# Fitting a Minibinder to a Pentapeptide Repeat Protein

Let's begin with the surface we are covering. At one side, a phenylalanine sits in a loop just beyond a helix. From there the surface runs across loops bearing asparagine and cysteine to a charged patch of arginine and aspartate. It belongs to our target, a pentapeptide repeat-containing protein from Enterobacteriaceae.

Here is the target: MNSAELSKILDEHKVWVTSFGANGSKANLRGADLCGADLRDANLCGANLRGANLCGADLRDANLCGANLRDANLRGANLRGANLRDANLCDANLRDANLRDANLCDANLRGADLCGANLCDADLRGANLCDANLCDANLCDANLCDANLCDANLCDANLCGANLRGA

And here is the starting design, a helical minibinder of 84 residues: SVEGLSPEELRELNIKYLKQLIEAAKKGEQEELLEAMKRYAIVSPERAAGLAKRFEEVKDDPKKFKRLRHMIIDRAAIALEALQ

The predicted pose of the binder on its target:
């Protein structure tokens, strides 16, 4: 997908987002090749990114609230400060991703691969991390209040300062 | 009525009602949210109608209603940026 095509899709999607769906067109980026894309500050709330390749993408401060990222490849992506509230990240590959300061409140991370991910200061309140792989993840000062960690792999995870109340 | 308003007056009213919509969604009380959507309909009837339809679909499911409130907060904030 070239930069001009992506820009057009994102322009129409922004109208869809800001009109609460009344106008514009919801982004359909299912399976899209967005490897290394510059998506800083992008408005992707509610977008269809199922199975998209976002490996190494720059998603700093992007709005991904409610986005469908099921099966997406986010290996090594930079999601620092991104809003992923209510996002579907089921079975996503987040290996080595930077999620520092990200908002993952109520996100679905069931079965996600977060091995080596940086989740320092991330907000994971109410997130579903059932069956997630958090091996070697940095969860320093993360808020995991009411998160579901059933069957999660936390081998060698750093939980210093993490809030695990109700988890 | 919006019929006699300048574009600047309409923009300011839109900002006002979007802010009220965000605050009602943060509170989470259904009657207040419905009233905020009715006020927003004054300036944006098509957008407000879509929100009201979604509200009726989800109001009795606590998880879906929570997600609707989050959607309103997040998207109205983006809409406010576009107006400023």

Every structure and effect I describe comes from a computer's prediction of the interface, not from measurement.

At the outset, binder residues L18, Y40, L51, M71, R75 and A76 surround target F20. The binder's fourth helix also spans the charged patch, where its K66, H70 and D74 meet target D106, D86 and R85, respectively. Each step mutates the running best and is compared with it.

## The charged patch and the loop around target F20

We start with H70M. This fourth-helix histidine rests against target R85 and D86, hydrogen bonding to the aspartate. The mutation is predicted to make binding far worse, so we keep the starting design. The mutant cannot be placed on the target with any confidence. Methionine has no way to replace that hydrogen bond, and a greasy side chain probably suits these charged neighbours poorly.

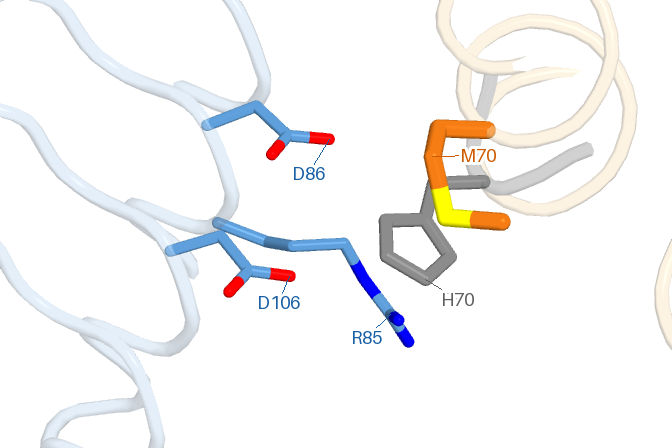
H70M beside target R85, D86 and D106, with the old side chain gray, the new one orange and target residues blue. Throughout, dashed lines are the polar contacts of just the one model drawn; only those that persist from model to model count as bonds in the text.

Next is G50V, in the third helix, where the glycine makes no lasting contact with the target. The mutant is expected to bind more avidly, and it becomes the running best. Valine now leans on target A22, while binder R47 gains a hydrogen bond to the backbone of target T18. A small hydrophobic side chain seems to fill space that glycine leaves empty.

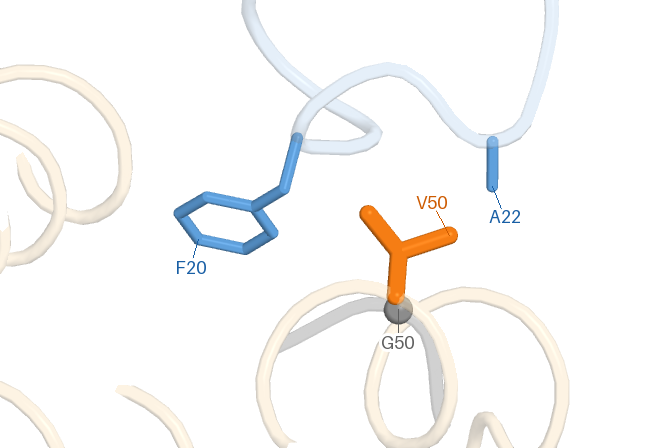
G50V with target F20 and A22.

## Where the binder meets the target's helix

Now consider I78L. This fourth-helix isoleucine touches target V17, T18 and N63. If we make the mutation, predicted binding is comparable, and the running best stays. Leucine keeps only the contact with target N63, which suggests that the other two add little here.

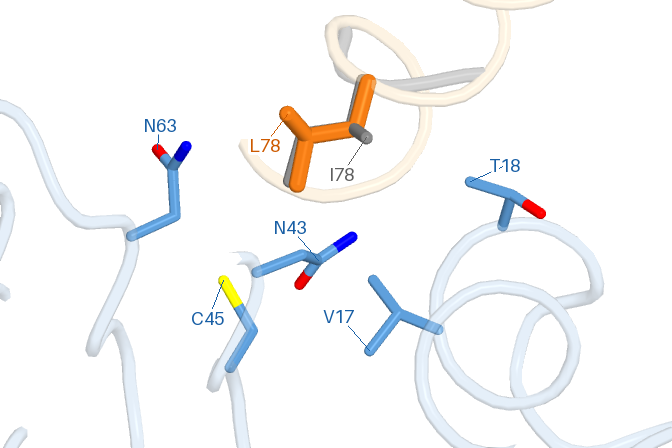
I78L among target V17, T18, N43, C45 and N63.

The next step is A76G/I78L/A82E, all in the fourth helix. A76 lies against target F20, I78 has the contacts we just saw, and A82 has no regular partner. On assessment, this binder is predicted to outperform the running best, so all three mutations go forward.

E82 meets target T18 and hydrogen bonds to it. G76 only grazes target F20, which binder R47 now reaches, and L78 touches target N63. The new hydrogen bond is a tempting explanation, especially as I78L is neutral alone, but we cannot divide the credit.

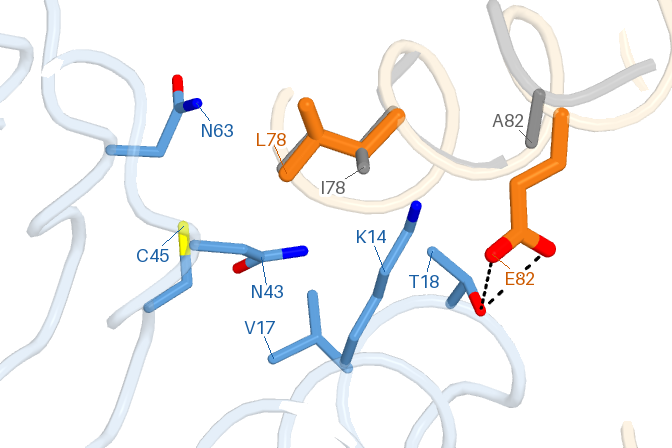
I78L and A82E near target K14, V17, T18 and N63.

## The rim around target F20

Take E46R/L51V/A79Y. In the third helix, E46 skims target A22 and N23, and L51 presses on target F20; in the fourth, A79 sits against target T18. This one goes down as a predicted regression, and we leave it behind.

R46 gains a hydrogen bond to target N23, and V51 and Y79 keep their positions' partners. But binder L18 and Y40 both lose target F20. Perhaps the changes in side-chain size loosen the enclosure around that ring.

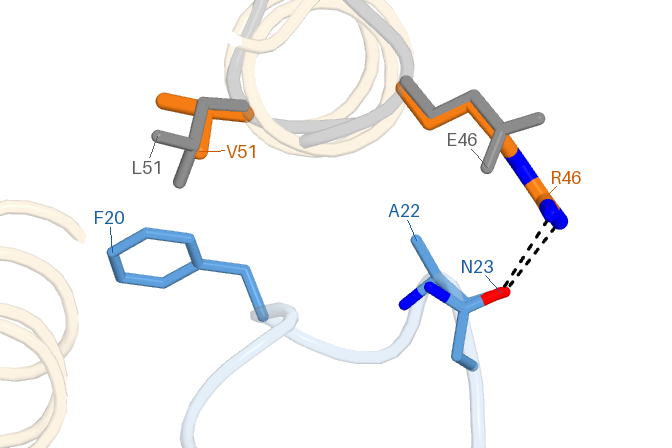
E46R and L51V with target F20, A22 and N23.

Then comes L18I/E46D/D74H. L18, in the first helix, touches target F20, and E46 brushes target A22 and N23. D74 lies on target C65 and forms a salt bridge with target R85. After these mutations, predicted binding is greatly reduced, and none is kept.

H74 still touches target C65, but the salt bridge is gone, and I18 has no stable contact. Binder R47 trades target T18 and F20 for A22, while binder L78 loses target N63. Disturbing both the charge pairing and the packing could explain so large a drop.

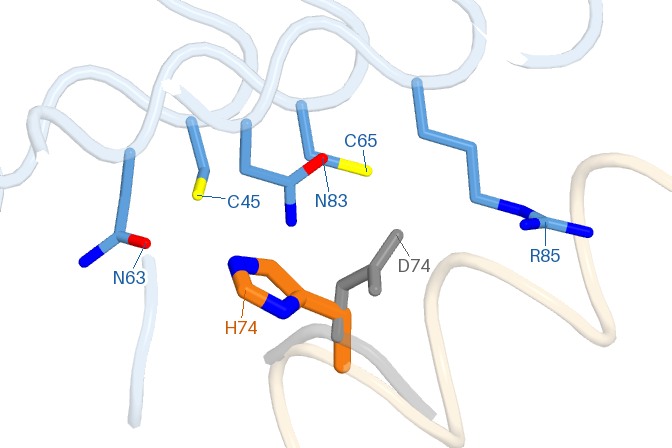
D74H near target C65, N83 and R85.

What about R47P? This third-helix arginine hydrogen bonds to the backbone of target T18 and lies along target S19 and F20. The mutation makes the design bind better in the prediction, giving us a new running best.

Proline nestles against target S19 and A22. The backbone hydrogen bond disappears, and binder E82 leaves target T18 as well, so neither hydrogen bond looks essential. Proline is often tolerated near the start of a helix, and its compact, rigid ring may fit this rim well.

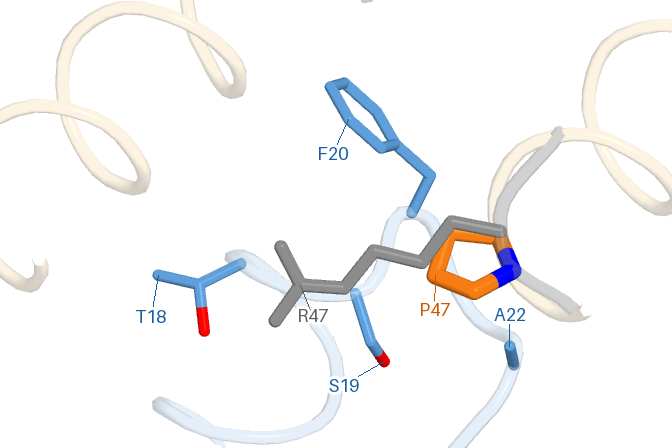
R47P with target T18, S19, F20 and A22.

## Around target K14 and T18

We turn to E82W. In the running best, this glutamate lies against target K14 and forms a salt bridge with it. The mutant is expected to bind much as the running best does, so glutamate stays. Tryptophan spreads over target K14, V15 and T18, and binder L21 picks up target F20. Broader packing may roughly repay the lost salt bridge.

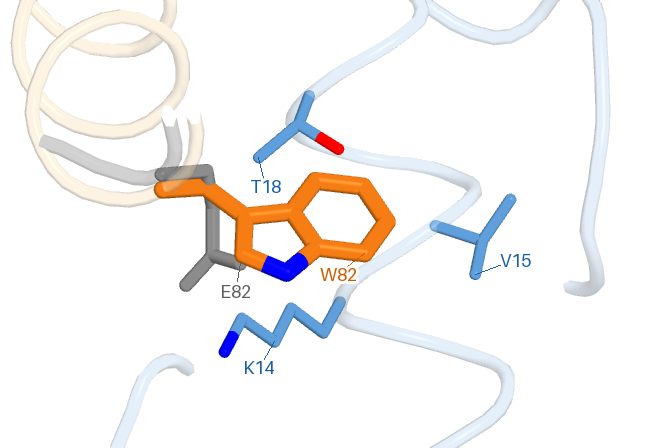
E82W with target K14, V15 and T18.

Now E46V/L51Y/A79K. E46 is just within reach of target A22 and N23, L51 touches target F20, and A79 touches target T18. If we make these mutations, binding is expected to be far poorer, so we drop them. No reliable arrangement of the complex emerges. Larger side chains at binder positions 51 and 79 might crowd the target, but there are no contacts to check that against.

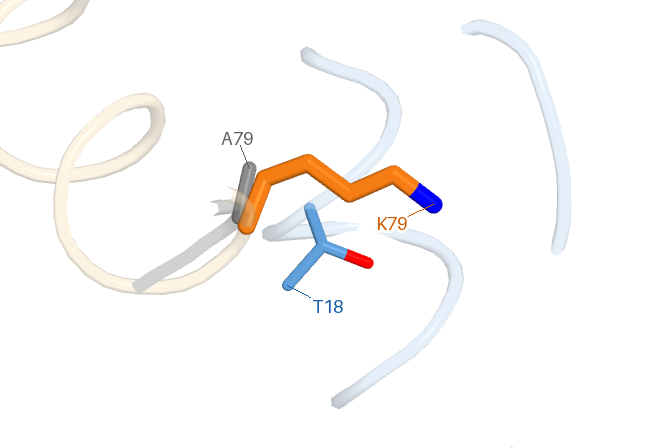
A79K beside target T18, with the variant laid onto the earlier design's pose.

## The asparagine loops and their neighbours

Here is H70Y/I73D/L78H, along the fourth helix. H70 contacts target R85 and hydrogen bonds to target D86, I73 grazes target R85, and L78 rests on target N63. This binder is predicted to underperform the running best, and we set it aside.

Yet it gains contacts. D73 forms a salt bridge with target R85, H78 hydrogen bonds to target N63, and binder R67 pairs with target D86. Y70 hydrogen bonds to target D106 instead of D86. These contacts don't explain the decline, though polar groups generally pay a price for leaving water.

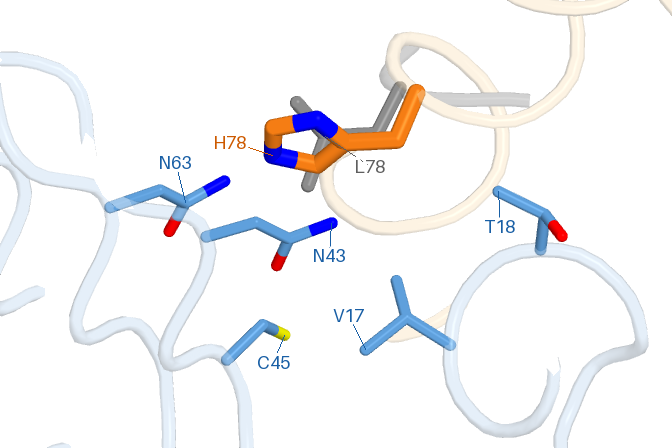
L78H among target V17, T18, N43, C45 and N63.

With L78I, the leucine on target N63 returns to the starting isoleucine. We put this down as no predicted change, and leucine remains. Isoleucine reaches target V17 and N43 as well as N63. In both directions, then, the swap is about neutral, suggesting that either hydrophobic shape serves.

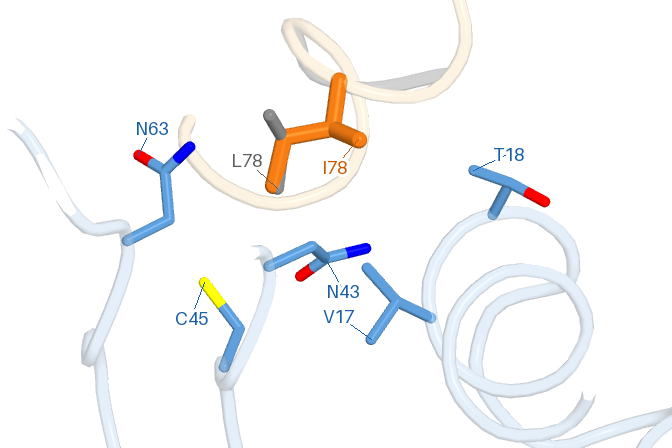
L78I with target V17, N43 and N63.

## From target N23 to the charged patch

E46Q takes the charge off the glutamate that skims target A22 and N23. Afterwards, predicted binding is essentially unchanged, and we keep E46. Glutamine touches the same pair just as lightly, while binder H70 gains a hydrogen bond to target R85. The negative charge at this edge probably matters little.

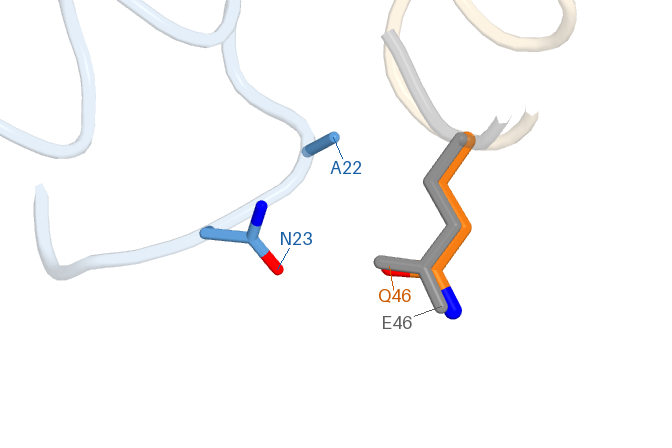
E46Q beside target A22 and N23.

Next, P47D/D74P/A79L. P47 sits on target S19 and A22, D74 touches target C65 and pairs with target R85, and A79 meets target T18. Together the mutations make computed binding far worse, and the running best stands.

The binder finds no dependable position on the target. Proline at 74 removes a charge and could distort the fourth helix, since it cannot donate a backbone hydrogen bond. Either of the other mutations may contribute too.

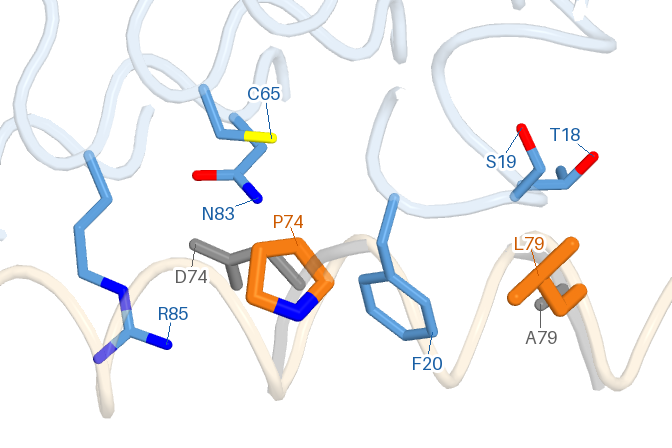
D74P and A79L near target T18, F20, C65 and R85, with the variant laid onto the earlier design's pose.

## The binder's flanks and its fourth helix

Consider Y17L, in the first helix, where tyrosine has no consistent contact with the target. The mutant is expected to bind about as avidly as the running best, and it is not carried forward. Leucine doesn't engage the target either, which is presumably why.

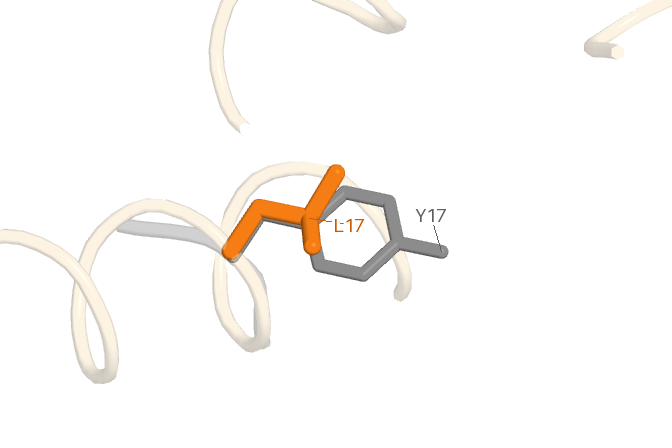
Y17L, with no target residue close enough to be drawn.

H70R brings us back to the histidine that lies against target R85 and hydrogen bonds to target D86. If we make this mutation, predicted binding is poorer, so histidine stays.

Arginine forms salt bridges with target D86 and D106, but it also brings positive charge close to target R85. That repulsion may outweigh the gains. Histidine, often uncharged, could offer the hydrogen bond that methionine lacks without paying arginine's penalty.

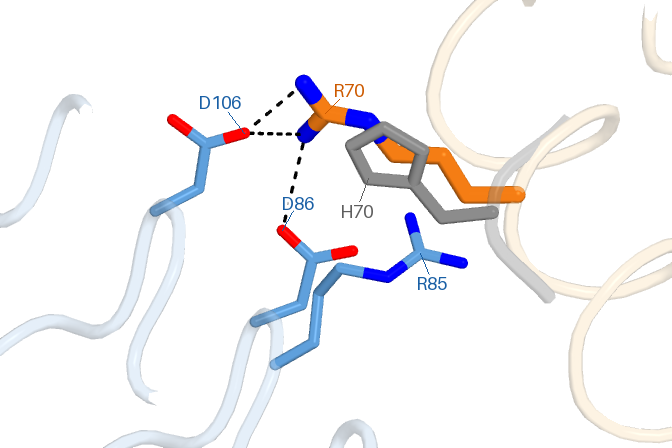
H70R with target R85, D86 and D106.

Now M37I, in the second helix, where methionine has no settled partner on the target. In the prediction, this binder performs like the running best, which we retain. Isoleucine also stays off the target. Binder L21 gains target F20 and binder H70 hydrogen bonds to target R85, but both contacts turn up with unrelated mutations, so they may be minor variations in the modelled fit.

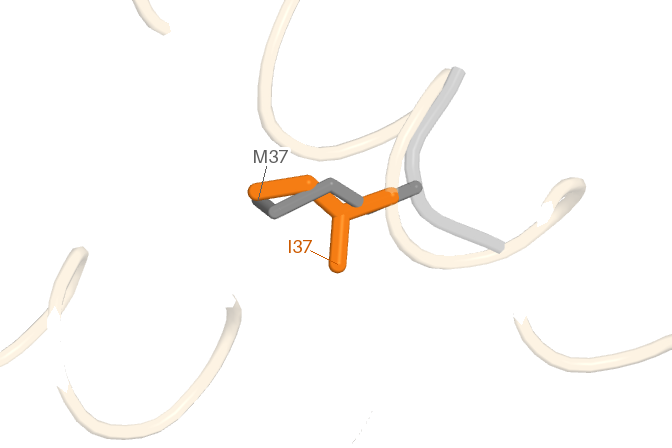
M37I, with no target residue near enough to be shown.

Then we have P47Q/R75Q/L78Q. P47 touches target S19 and A22, R75 stretches across target W16, V17 and F20, and L78 meets target N63. This counts as a predicted regression, and we do not keep it.

Q75 hydrogen bonds to the backbone of target V17, and Q78 to target N43. Meanwhile Q47 exchanges target A22 for F20, and Q75 loses target W16. The new polar contacts may not make up for the altered packing, though we cannot single out one mutation.

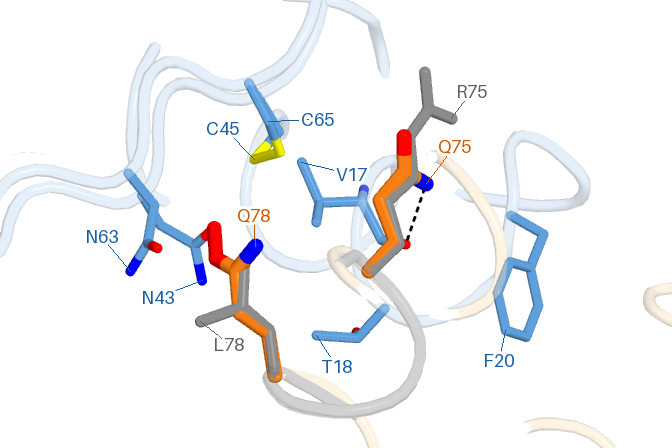
R75Q and L78Q near target V17, F20, N43, C45 and N63.

## The interface as a whole

The overall best design carries R47P/G50V/A76G/I78L/A82E. It is predicted to bind far better than the starting design, and its interface is modelled with confidence.

Here is its sequence: SVEGLSPEELRELNIKYLKQLIEAAKKGEQEELLEAMKRYAIVSPEPAAVLAKRFEEVKDDPKKFKRLRHMIIDRGALALEELQ

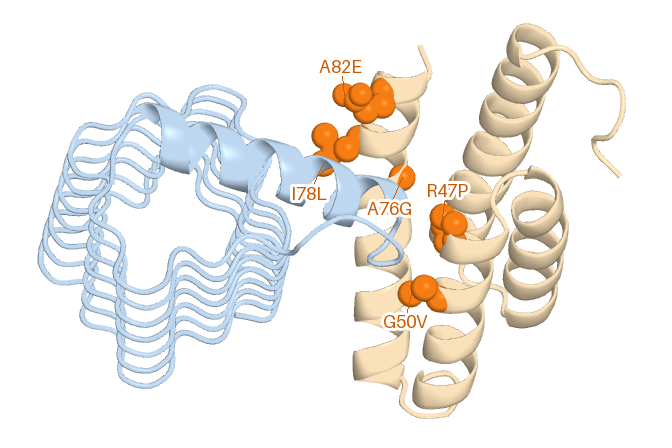
The final complex, with the target pale blue, the binder pale orange and side chains that differ from the start as orange spheres.

So what does this target want? The predictions favor enclosing target F20 with binder L18, Y40, L51, M71 and the long side chain of R75. Beside it, they favor compact nonpolar residues: P47 against target S19 and A22, and V50 against target A22. Each of those two helps as a single mutation.

At the charged patch, the favored design pairs binder K66 with target D106, D74 with target R85, and H70 with target D86. There is more freedom elsewhere on the binder: leucine or isoleucine at 78, glutamate or tryptophan at 82, glutamate or glutamine at 46.

The predictions argue against methionine or arginine at binder position 70. With less certainty, because these mutations come in groups, they also argue against replacing binder D74 or L51 and against enlarging binder A79. Overall, they favor a close fit around target F20 and A22 over simply adding hydrogen bonds and salt bridges.